User: The target is a DUF4468 domain-containing protein from Acinetobacter: MNKQYILLISLLLAPTVNANLPRTKPLFAQMKNNQLCIFIQDDKASLGYENRAYVYTTNLDELSSRSDDYEKIYYNIEIPKGFKNCISIPLDHIERNKPHDIFIELDKTYSFRICISDKNQIYRVDQSQKCSNELYEVKEQKAQSLLDRIFAKIKEILARLFG
The starting design is a 70-residue minibinder: MKLSVETIADMKRVIALARYYGAISVEVVPAEDEDGYYATIKTEKAGDMEFHLPTEEARDLFVRLARARL

Backbone model:
């Protein structure tokens, strides 16, 4: 009885392991202190196995001989969810004007594809996997910041009226 | 149906994950039921990673990257 179960599990694992690579979730970044500082916008994210976050980059230029892609395992960290607690990648690991994939491996995979210019600006990569002329602009959820700005304006208005 | 890995982006992702999960061995054999090759990376932490390299060029690129990074 247990032998049939073991054989069935082995056969199912072998043929079914070959699903397409899962789509990654969006990764975000800004330049901070001349480093690429990355974060996610997923409230349900959790660390990966053994409470790890694995951060790595891949240079997509086949002709590049650089073997200095960034790779680091972080343990028991707060998940980077914004500009304040983003993870910094030194730019020495990112060849300028070449497309790179940037990854954080958590319970799920988060990534985006970018180029960094000679002026250390972040550019999007086009569908042909070439650096585009489109500057990357992070779209953060600004509901809290917007609310803070609104409350500040209300306080200013009230101070003028009653002060 | 095996996942086809053909681009340098997908190969580098697979190799990075294999290294992260503790790659033990890499085997590439010709596919019997289709064109190309089947690759298997045995890992310590995540079991076997199996995928399809659809062309000779994909196989050659994968082997080169794996030897350099694993």
């Amino acid at each position: 009885m247990n032998k049939q179960y073991i054989l069935l599990i082995s056969l199912l694992l072998a043929p079914t392991v070959n699903a397409n690579l899962p789509r990654t979730k969006p990764l975000f970044a800004q330049m901070k202190n001349n480093q690429l500082c990355i974060f996610i916008q997923d409230d349900k994210a959790s660390l990966g196995y053994e409470n790890r976050a694995y951060v790595y980059t891949t240079n997509l230029d086949e002709l590049s001989s650089r073997s200095d892609d960034y790779e680091k395992i972080y343990y028991n960290i707060e998940i980077p969810k914004g500009f304040k607690n983003c993870i910094s990648i030194p730019l020495d690991h990112i060849e300028r004007n070449k497309p790179h994939d940037i990854f954080i491996e958590l319970d799920k995979t988060y990534s985006f594809r970018i180029c960094i210019s000679d002026k250390n600006q972040i550019y999007r990569v086009d569908q042909s996997q070439k650096c585009s002329n489109e500057l990357y602009e992070v779209k953060e959820q600004k509901a809290q910041s917007l609310l803070d700005r609104i409350f500040a304006k209300i306080k200013e208005i009230l101070a003028r009226l009653f002060g | 149906m095996k996942l086809s890995v053909e681009t340098i982006a997908d190969m580098k992702r697979v190799i990075a994950l294999a290294r992260y999960y503790g790659a033990i061995s890499v085997e590439v054999v010709p596919a019997e039921d289709e064109d190309g090759y089947y690759a298997t990376i045995k890992t310590e932490k995540a079991g076997d990673m199996e995928f399809h390299l659809p062309t000779e060029e994909a196989r050659d690129l994968f082997v080169r990257l794996a030897r350099a990074r694993l």
Where do they meet?

Expert: Mostly along the binder's first helix, which lies across target strands and their neighbouring loops. Binder Ile8 and Ala9 meet target Glu62 and Leu60, while binder Asp10, Arg13 and Val14 gather around target Leu21. Farther along, binder Ala16 rests on target Tyr56, binder Arg19 pairs with target Glu71, and binder Tyr20 lies against target Tyr49, Arg52, Tyr54 and Ile73. Every structure and outcome here is a prediction, with no binding measurements involved.

User: What do the binder substitutions p.Leu3His and p.Leu17Asp do together?

Expert: They bring a large predicted loss. Binder Leu3, in the opening loop, originally contacts target Ala19, Asn20 and Leu21, and binder Leu17 touches target Glu105. The candidate cannot be placed reliably. Aspartate may repel that glutamate, but neither substitution is tested alone.

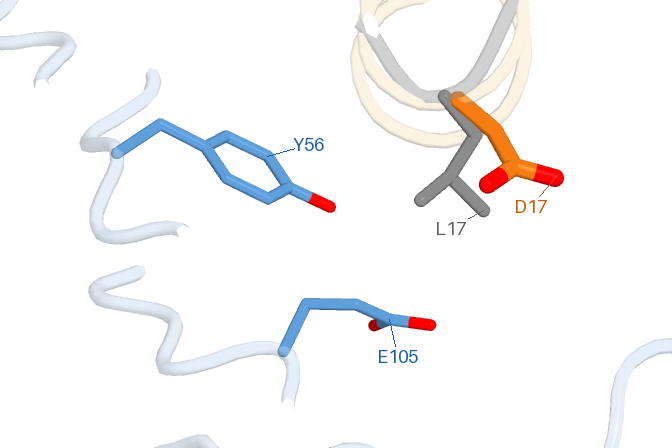
The p.Leu17Asp variant is laid onto the earlier pose near target Tyr56 and Glu105, with the old side chain gray, the new one orange and target residues blue. Here and below, any dashes link polar atoms that lie close in one sampled model; the discussion ignores those that don't recur across predictions.

User: What about p.Ile8Arg, in the first helix?

Expert: It ranks worse. Arginine keeps isoleucine's contact with target Glu62 and adds a salt bridge to it. Possibly an exposed charge pair cannot make up for losing a compact, branched side chain.

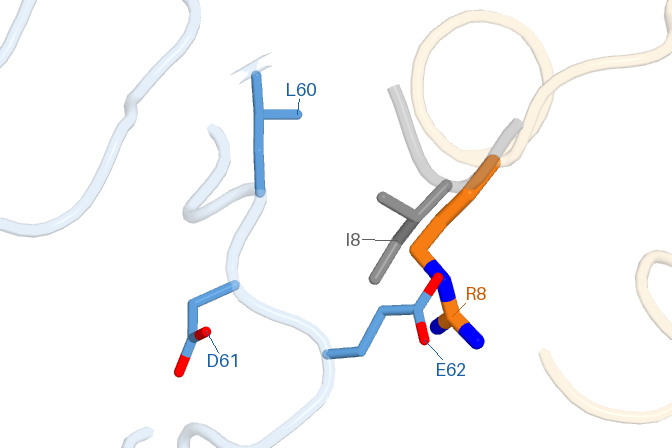
The p.Ile8Arg substitution is shown with target Leu60, Asp61 and Glu62.

User: And p.Leu3Ile with p.Ile8Thr?

Expert: The ranking hardly moves, so the starting design remains the parent sequence. Binder Ile3 keeps target Asn20 and Leu21 but loses Ala19, and binder Thr8 only grazes target Leu60 and Glu62. As the binder resettles, its Lys12 gains hydrogen bonds to target Ser64 and the Asp61 backbone, which may compensate.

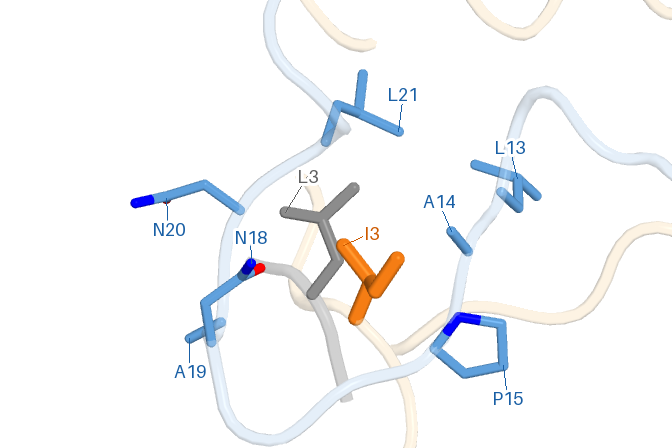
Target Leu13, Ala14, Pro15 and Asn18 through Leu21 appear around p.Leu3Ile.

User: How do p.Met49Tyr and p.His52Phe, in the third strand, fare?

Expert: The modelled interface improves, and both enter the parent sequence. Neither position touches the target consistently before or after, so direct contacts do not explain the gain. The binder does move, perhaps because the new aromatic rings alter its internal packing.

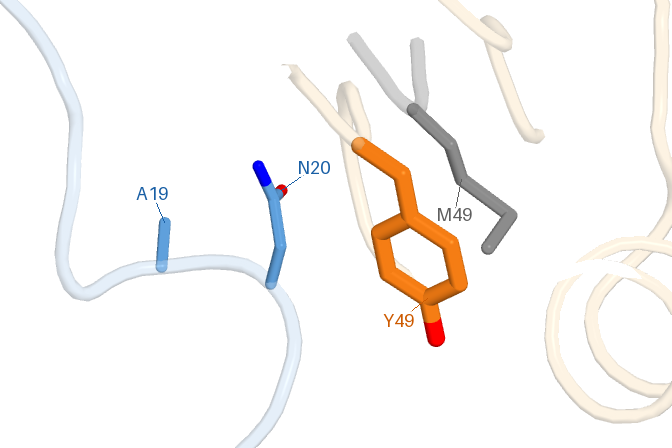
The p.Met49Tyr substitution is shown with target Ala19 and Asn20.

User: What follows from p.Ala9Leu and p.Phe51Tyr?

Expert: This candidate ranks far worse and has no dependable docked position. In the parent sequence, binder Ala9 sits against target Leu60, while binder Phe51, in the third strand, makes no lasting target contact. Leucine could crowd the interface, or the added hydroxyl could disturb the binder's fold.

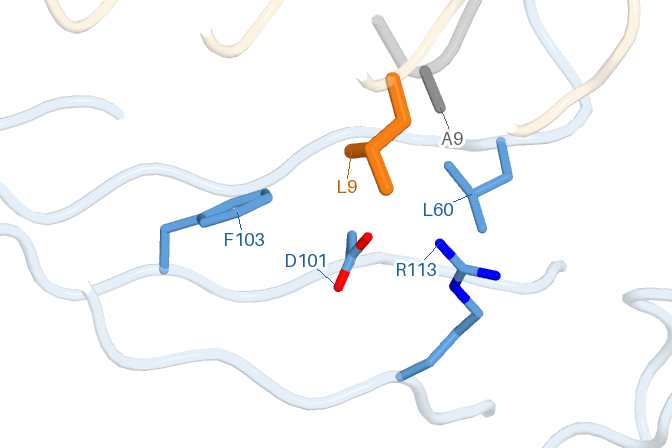
Target Leu60, Asp101, Phe103 and Arg113 are drawn around p.Ala9Leu.

User: And p.Ala16Met, in the first helix?

Expert: It gives a predicted gain and is carried forward. Alanine reaches only target Tyr56, whereas methionine also reaches target Glu71. Its long, flexible side chain probably fills space over the target's strands that a methyl group leaves empty.

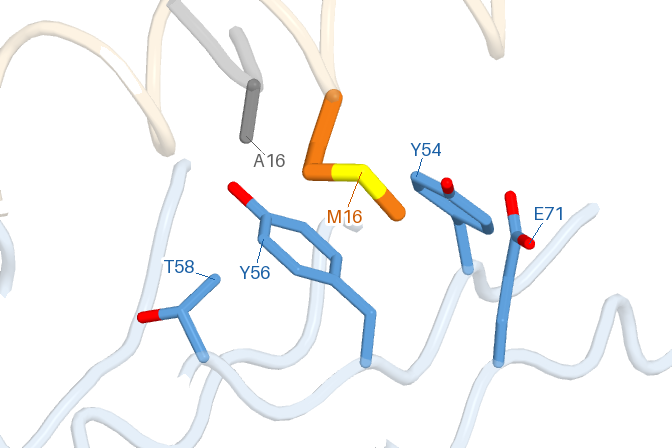
The p.Ala16Met substitution is shown with target Tyr54, Tyr56, Thr58 and Glu71.

User: What about two loop substitutions, p.Leu3Lys and p.Lys45Ala?

Expert: The prediction is essentially unchanged, and neither is kept. Binder Lys3 retains target Asn20 but lets go of Leu21, and binder Ala45 still touches target Tyr49. That contact apparently needs no positive charge.

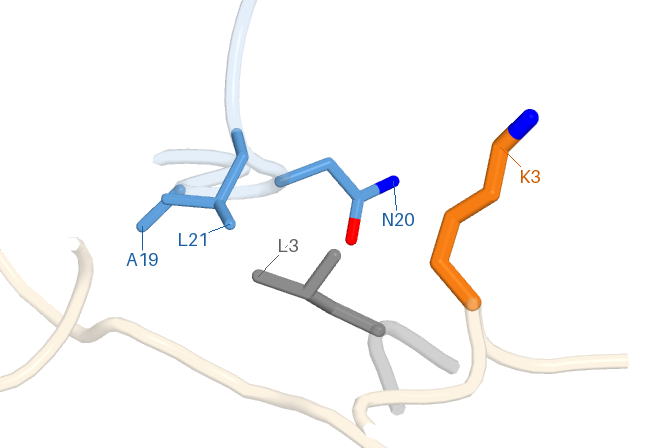
Target Ala19, Asn20 and Leu21 appear beside p.Leu3Lys.

User: How does p.Leu61Glu, in the second helix, compare?

Expert: The modelled interface deteriorates. Leucine leans on target Glu62, but glutamate makes no persistent contact, plausibly because like charges repel. Binder Ile8 and Ala9 also lose target Leu60, so the disturbance extends to the first helix.

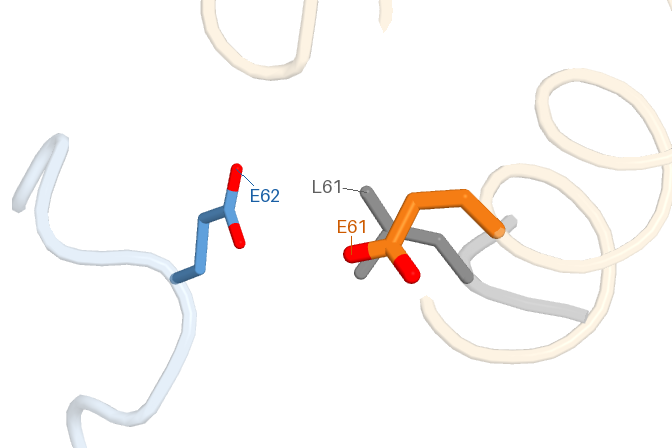
The p.Leu61Glu substitution is shown with target Glu62.

User: What does p.Arg13Met do in the first helix?

Expert: It ranks level with the parent sequence and is not adopted. Methionine keeps target Phe103 but gives up target Leu21 and arginine's hydrogen bond to the target Pro22 backbone. The binder repositions, bringing its Leu17 against target Pro22 and Tyr56 and its Tyr21 against target Glu105, which may offset those losses.

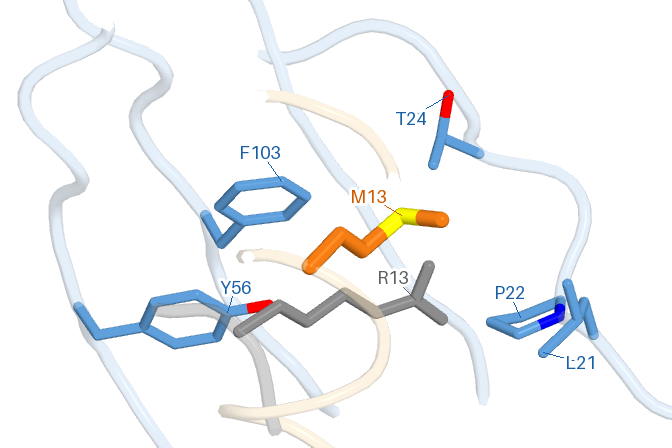
Target Leu21, Pro22, Thr24, Tyr56 and Phe103 surround p.Arg13Met.

User: And p.Asp10Ser, a turn earlier?

Expert: There is no clear predicted gain or loss, so the parent sequence stands. Serine touches target Val17 where aspartate touched target Leu21. In the adjusted pose, binder Val5 meets target Leu60 and Gln129, and binder Glu6 forms a salt bridge with target Arg113, while binder Leu3 loses target Asn20. New contacts need not raise the ranking.

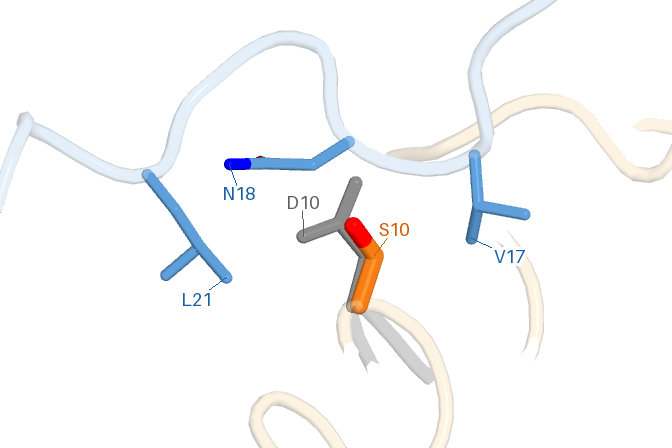
The p.Asp10Ser substitution is shown with target Val17, Asn18 and Leu21.

User: What happens with p.Met1His and p.Tyr20Leu?

Expert: The result is a far poorer predicted binder. At the binder's tip, Met1 rests on target Val17 and Ala19, whereas His1 merely brushes target Val17 and Asn18. Binder Leu20 keeps target Tyr54 and Ile73 but trades packing against target Arg52 for a backbone hydrogen bond. Losing the broad aromatic ring is a plausible cost, although histidine may contribute.

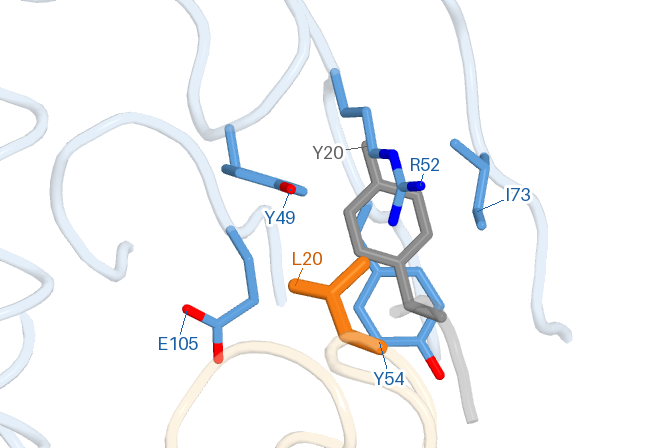
Target Tyr49, Arg52, Tyr54, Ile73 and Glu105 are drawn around p.Tyr20Leu.

User: How about p.Leu3Lys with p.Ile8Tyr?

Expert: The pair ranks worse. Binder Lys3 loses target Leu21 and only skims Ala19 and Asn20, while binder Tyr8 keeps isoleucine's partners, target Leu60 and Glu62. New salt bridges to target Asp69 do not rescue it. Since p.Leu3Lys is tolerated in another pairing, suspicion falls on the bulky tyrosine, without proof.

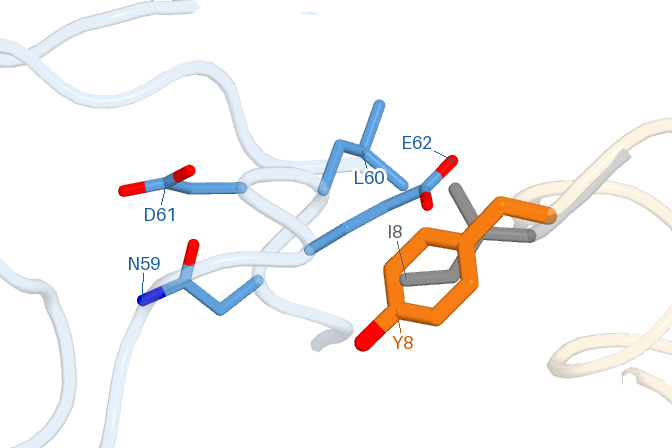
The p.Ile8Tyr substitution is shown with target Asn59, Leu60, Asp61 and Glu62.

User: And p.Arg13Lys with p.Leu61Val?

Expert: They produce a predicted loss. Binder Lys13 keeps target Phe103 but loses target Leu21 and the hydrogen bond to Pro22. The shorter binder Val61 no longer holds target Glu62, and binder Ile8 slips off target Leu60. Methionine at position 13 sheds the same contacts as lysine without penalty, so those alone seem insufficient to explain the result.

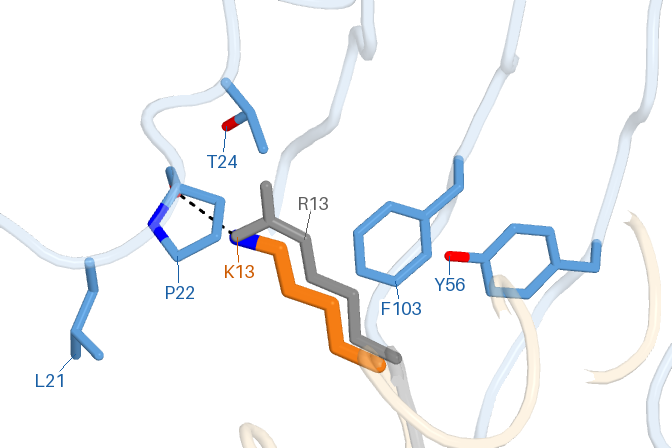
Target Leu21, Pro22, Thr24, Tyr56 and Phe103 surround p.Arg13Lys.

User: What do p.Ser4Asn and p.Met16Leu do?

Expert: The modelled interface deteriorates. In the opening loop, binder Ser4 hydrogen-bonds to target Asn18 and, backbone to backbone, to Ala19; asparagine maintains neither link. Binder Leu16 keeps target Tyr56 but falls short of Glu71. Either the loosened loop or leucine's shorter reach could be responsible.

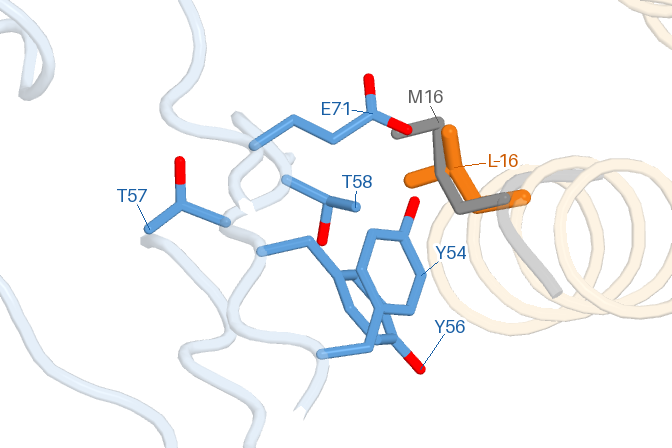
The p.Met16Leu substitution is shown with target Tyr54, Tyr56, Thr57, Thr58 and Glu71.

User: How do p.Met1Glu and p.Ile8Val compare?

Expert: They rank about the same as the parent sequence, which stays. Binder Glu1 keeps target Val17 but not Ala19, and binder Val8 preserves contact with target Leu60 and Glu62. Valine, like isoleucine and threonine, branches close to the backbone, a shape that seems to suit position 8.

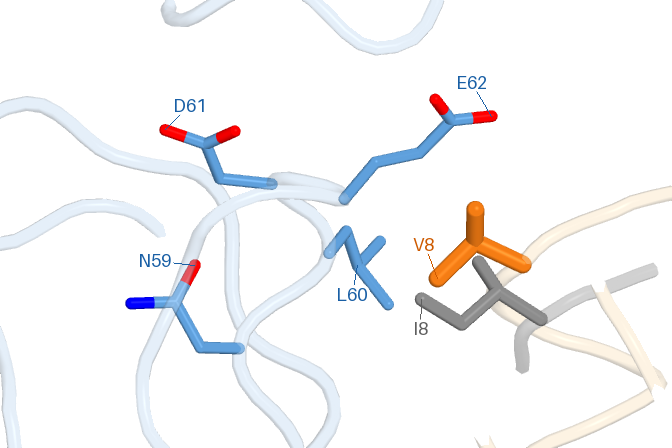
Target Asn59, Leu60, Asp61 and Glu62 appear beside p.Ile8Val.

User: What about p.Leu17Arg, in the first helix?

Expert: The ranking holds steady, and leucine is retained. Leucine simply touches target Glu105. With the binder slightly rearranged around it, arginine adds a salt bridge there, contact with target Pro22, and hydrogen bonds to target Thr109 and the Asn20 backbone. The cost of ordering and desolvating arginine may cancel these additions.

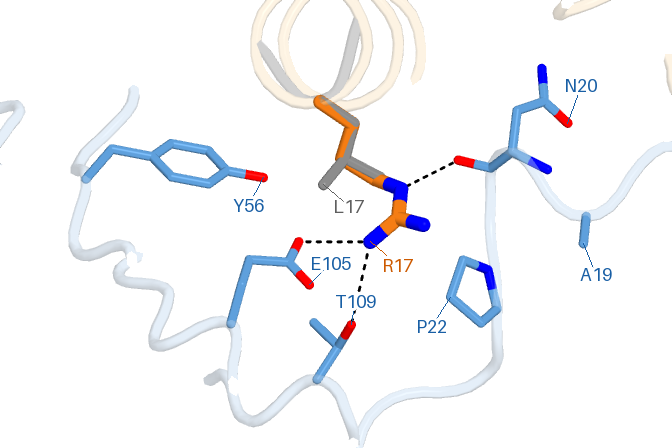
The p.Leu17Arg substitution is shown with target Ala19, Asn20, Pro22, Tyr56, Glu105 and Thr109, with the old binder laid onto the new pose.

User: And p.Tyr20Val?

Expert: It makes a poorer predicted binder. Valine keeps target Tyr54, touches target Glu105 and forms a backbone hydrogen bond with target Tyr49, but abandons target Arg52 and Ile73. The altered pose also brings binder Arg19 near the like-charged target Arg66. This single substitution supports the inference that the patch favors a broad ring.

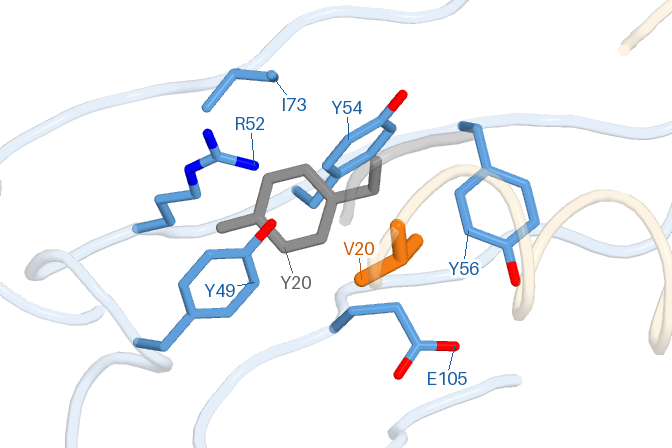
Target Tyr49, Arg52, Tyr54, Tyr56, Ile73 and Glu105 are drawn around p.Tyr20Val.

User: What comes of p.Asp10Phe with p.Lys45Ile?

Expert: The candidate ranks better and becomes the parent sequence. Binder Phe10 keeps target Leu21 and extends to Val17 and Asn18, while binder Ile45 touches target Tyr49 as lysine did. Both put nonpolar surface against largely nonpolar partners, so either could help. The binder also shifts, its Val5 meeting target Leu60 and Gln129 and its Glu6 pairing with target Arg113, but those contacts appear with p.Asp10Ser too, without a gain.

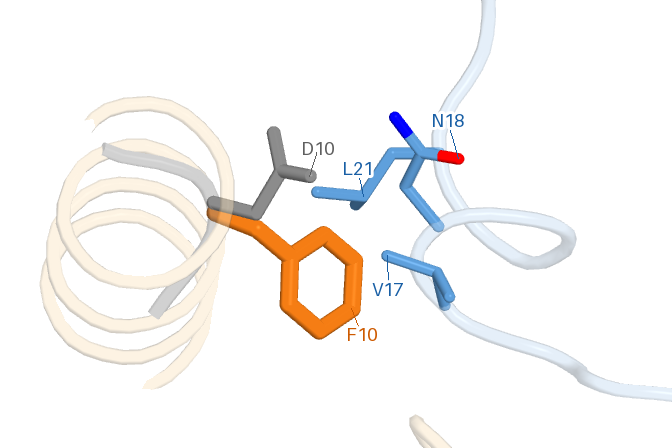
The p.Asp10Phe substitution is shown with target Val17, Asn18 and Leu21.

User: Which design is best overall?

Expert: The one carrying p.Asp10Phe, p.Ala16Met, p.Lys45Ile, p.Met49Tyr and p.His52Phe ranks far better than the start, and its interface is predicted with confidence.
Its sequence is: MKLSVETIAFMKRVIMLARYYGAISVEVVPAEDEDGYYATIKTEIAGDYEFFLPTEEARDLFVRLARARL

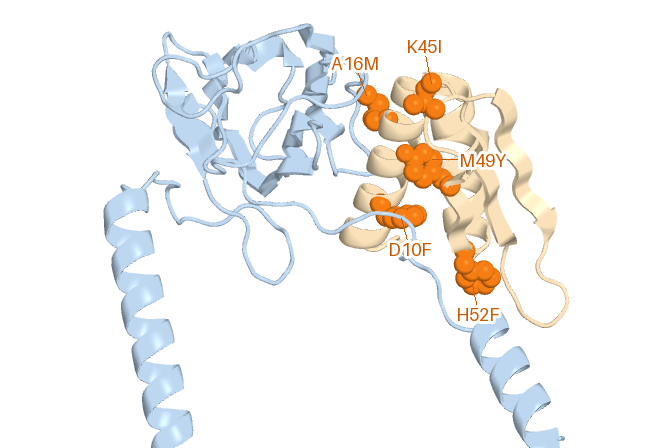
The whole final complex is shown with the target pale blue, the binder pale orange and side chains that differ from the start as orange spheres.

User: What does this target want from a binder?

Expert: The predictions favor a helix with a long, flexible methionine at binder position 16, spanning target Tyr56 and Glu71, and an aromatic ring at binder position 20, covering target Arg52, Tyr54 and Ile73. Binder Phe10 with Ile45, and Tyr49 with Phe52, are supported only as pairs. In the final model, binder Phe10, Arg13, Val14 and Tyr49 cluster on target Leu21. Around this packing, binder Glu6, Arg19 and Arg69 form salt bridges with target Arg113, Glu71 and Asp69, respectively, though none is tested by substitution.

Near target Leu60 and Glu62, the models prefer a compact, branched residue at binder position 8, leucine at 61 and probably a small residue at 9. Binder position 13 accepts arginine or methionine, and 17 accepts leucine or arginine. The predictions argue against long or bulky side chains at position 8, smaller aliphatic ones at 20, and acidic ones facing target glutamates, at 61 and probably 17. Extra salt bridges alone bring no reliable predicted gain.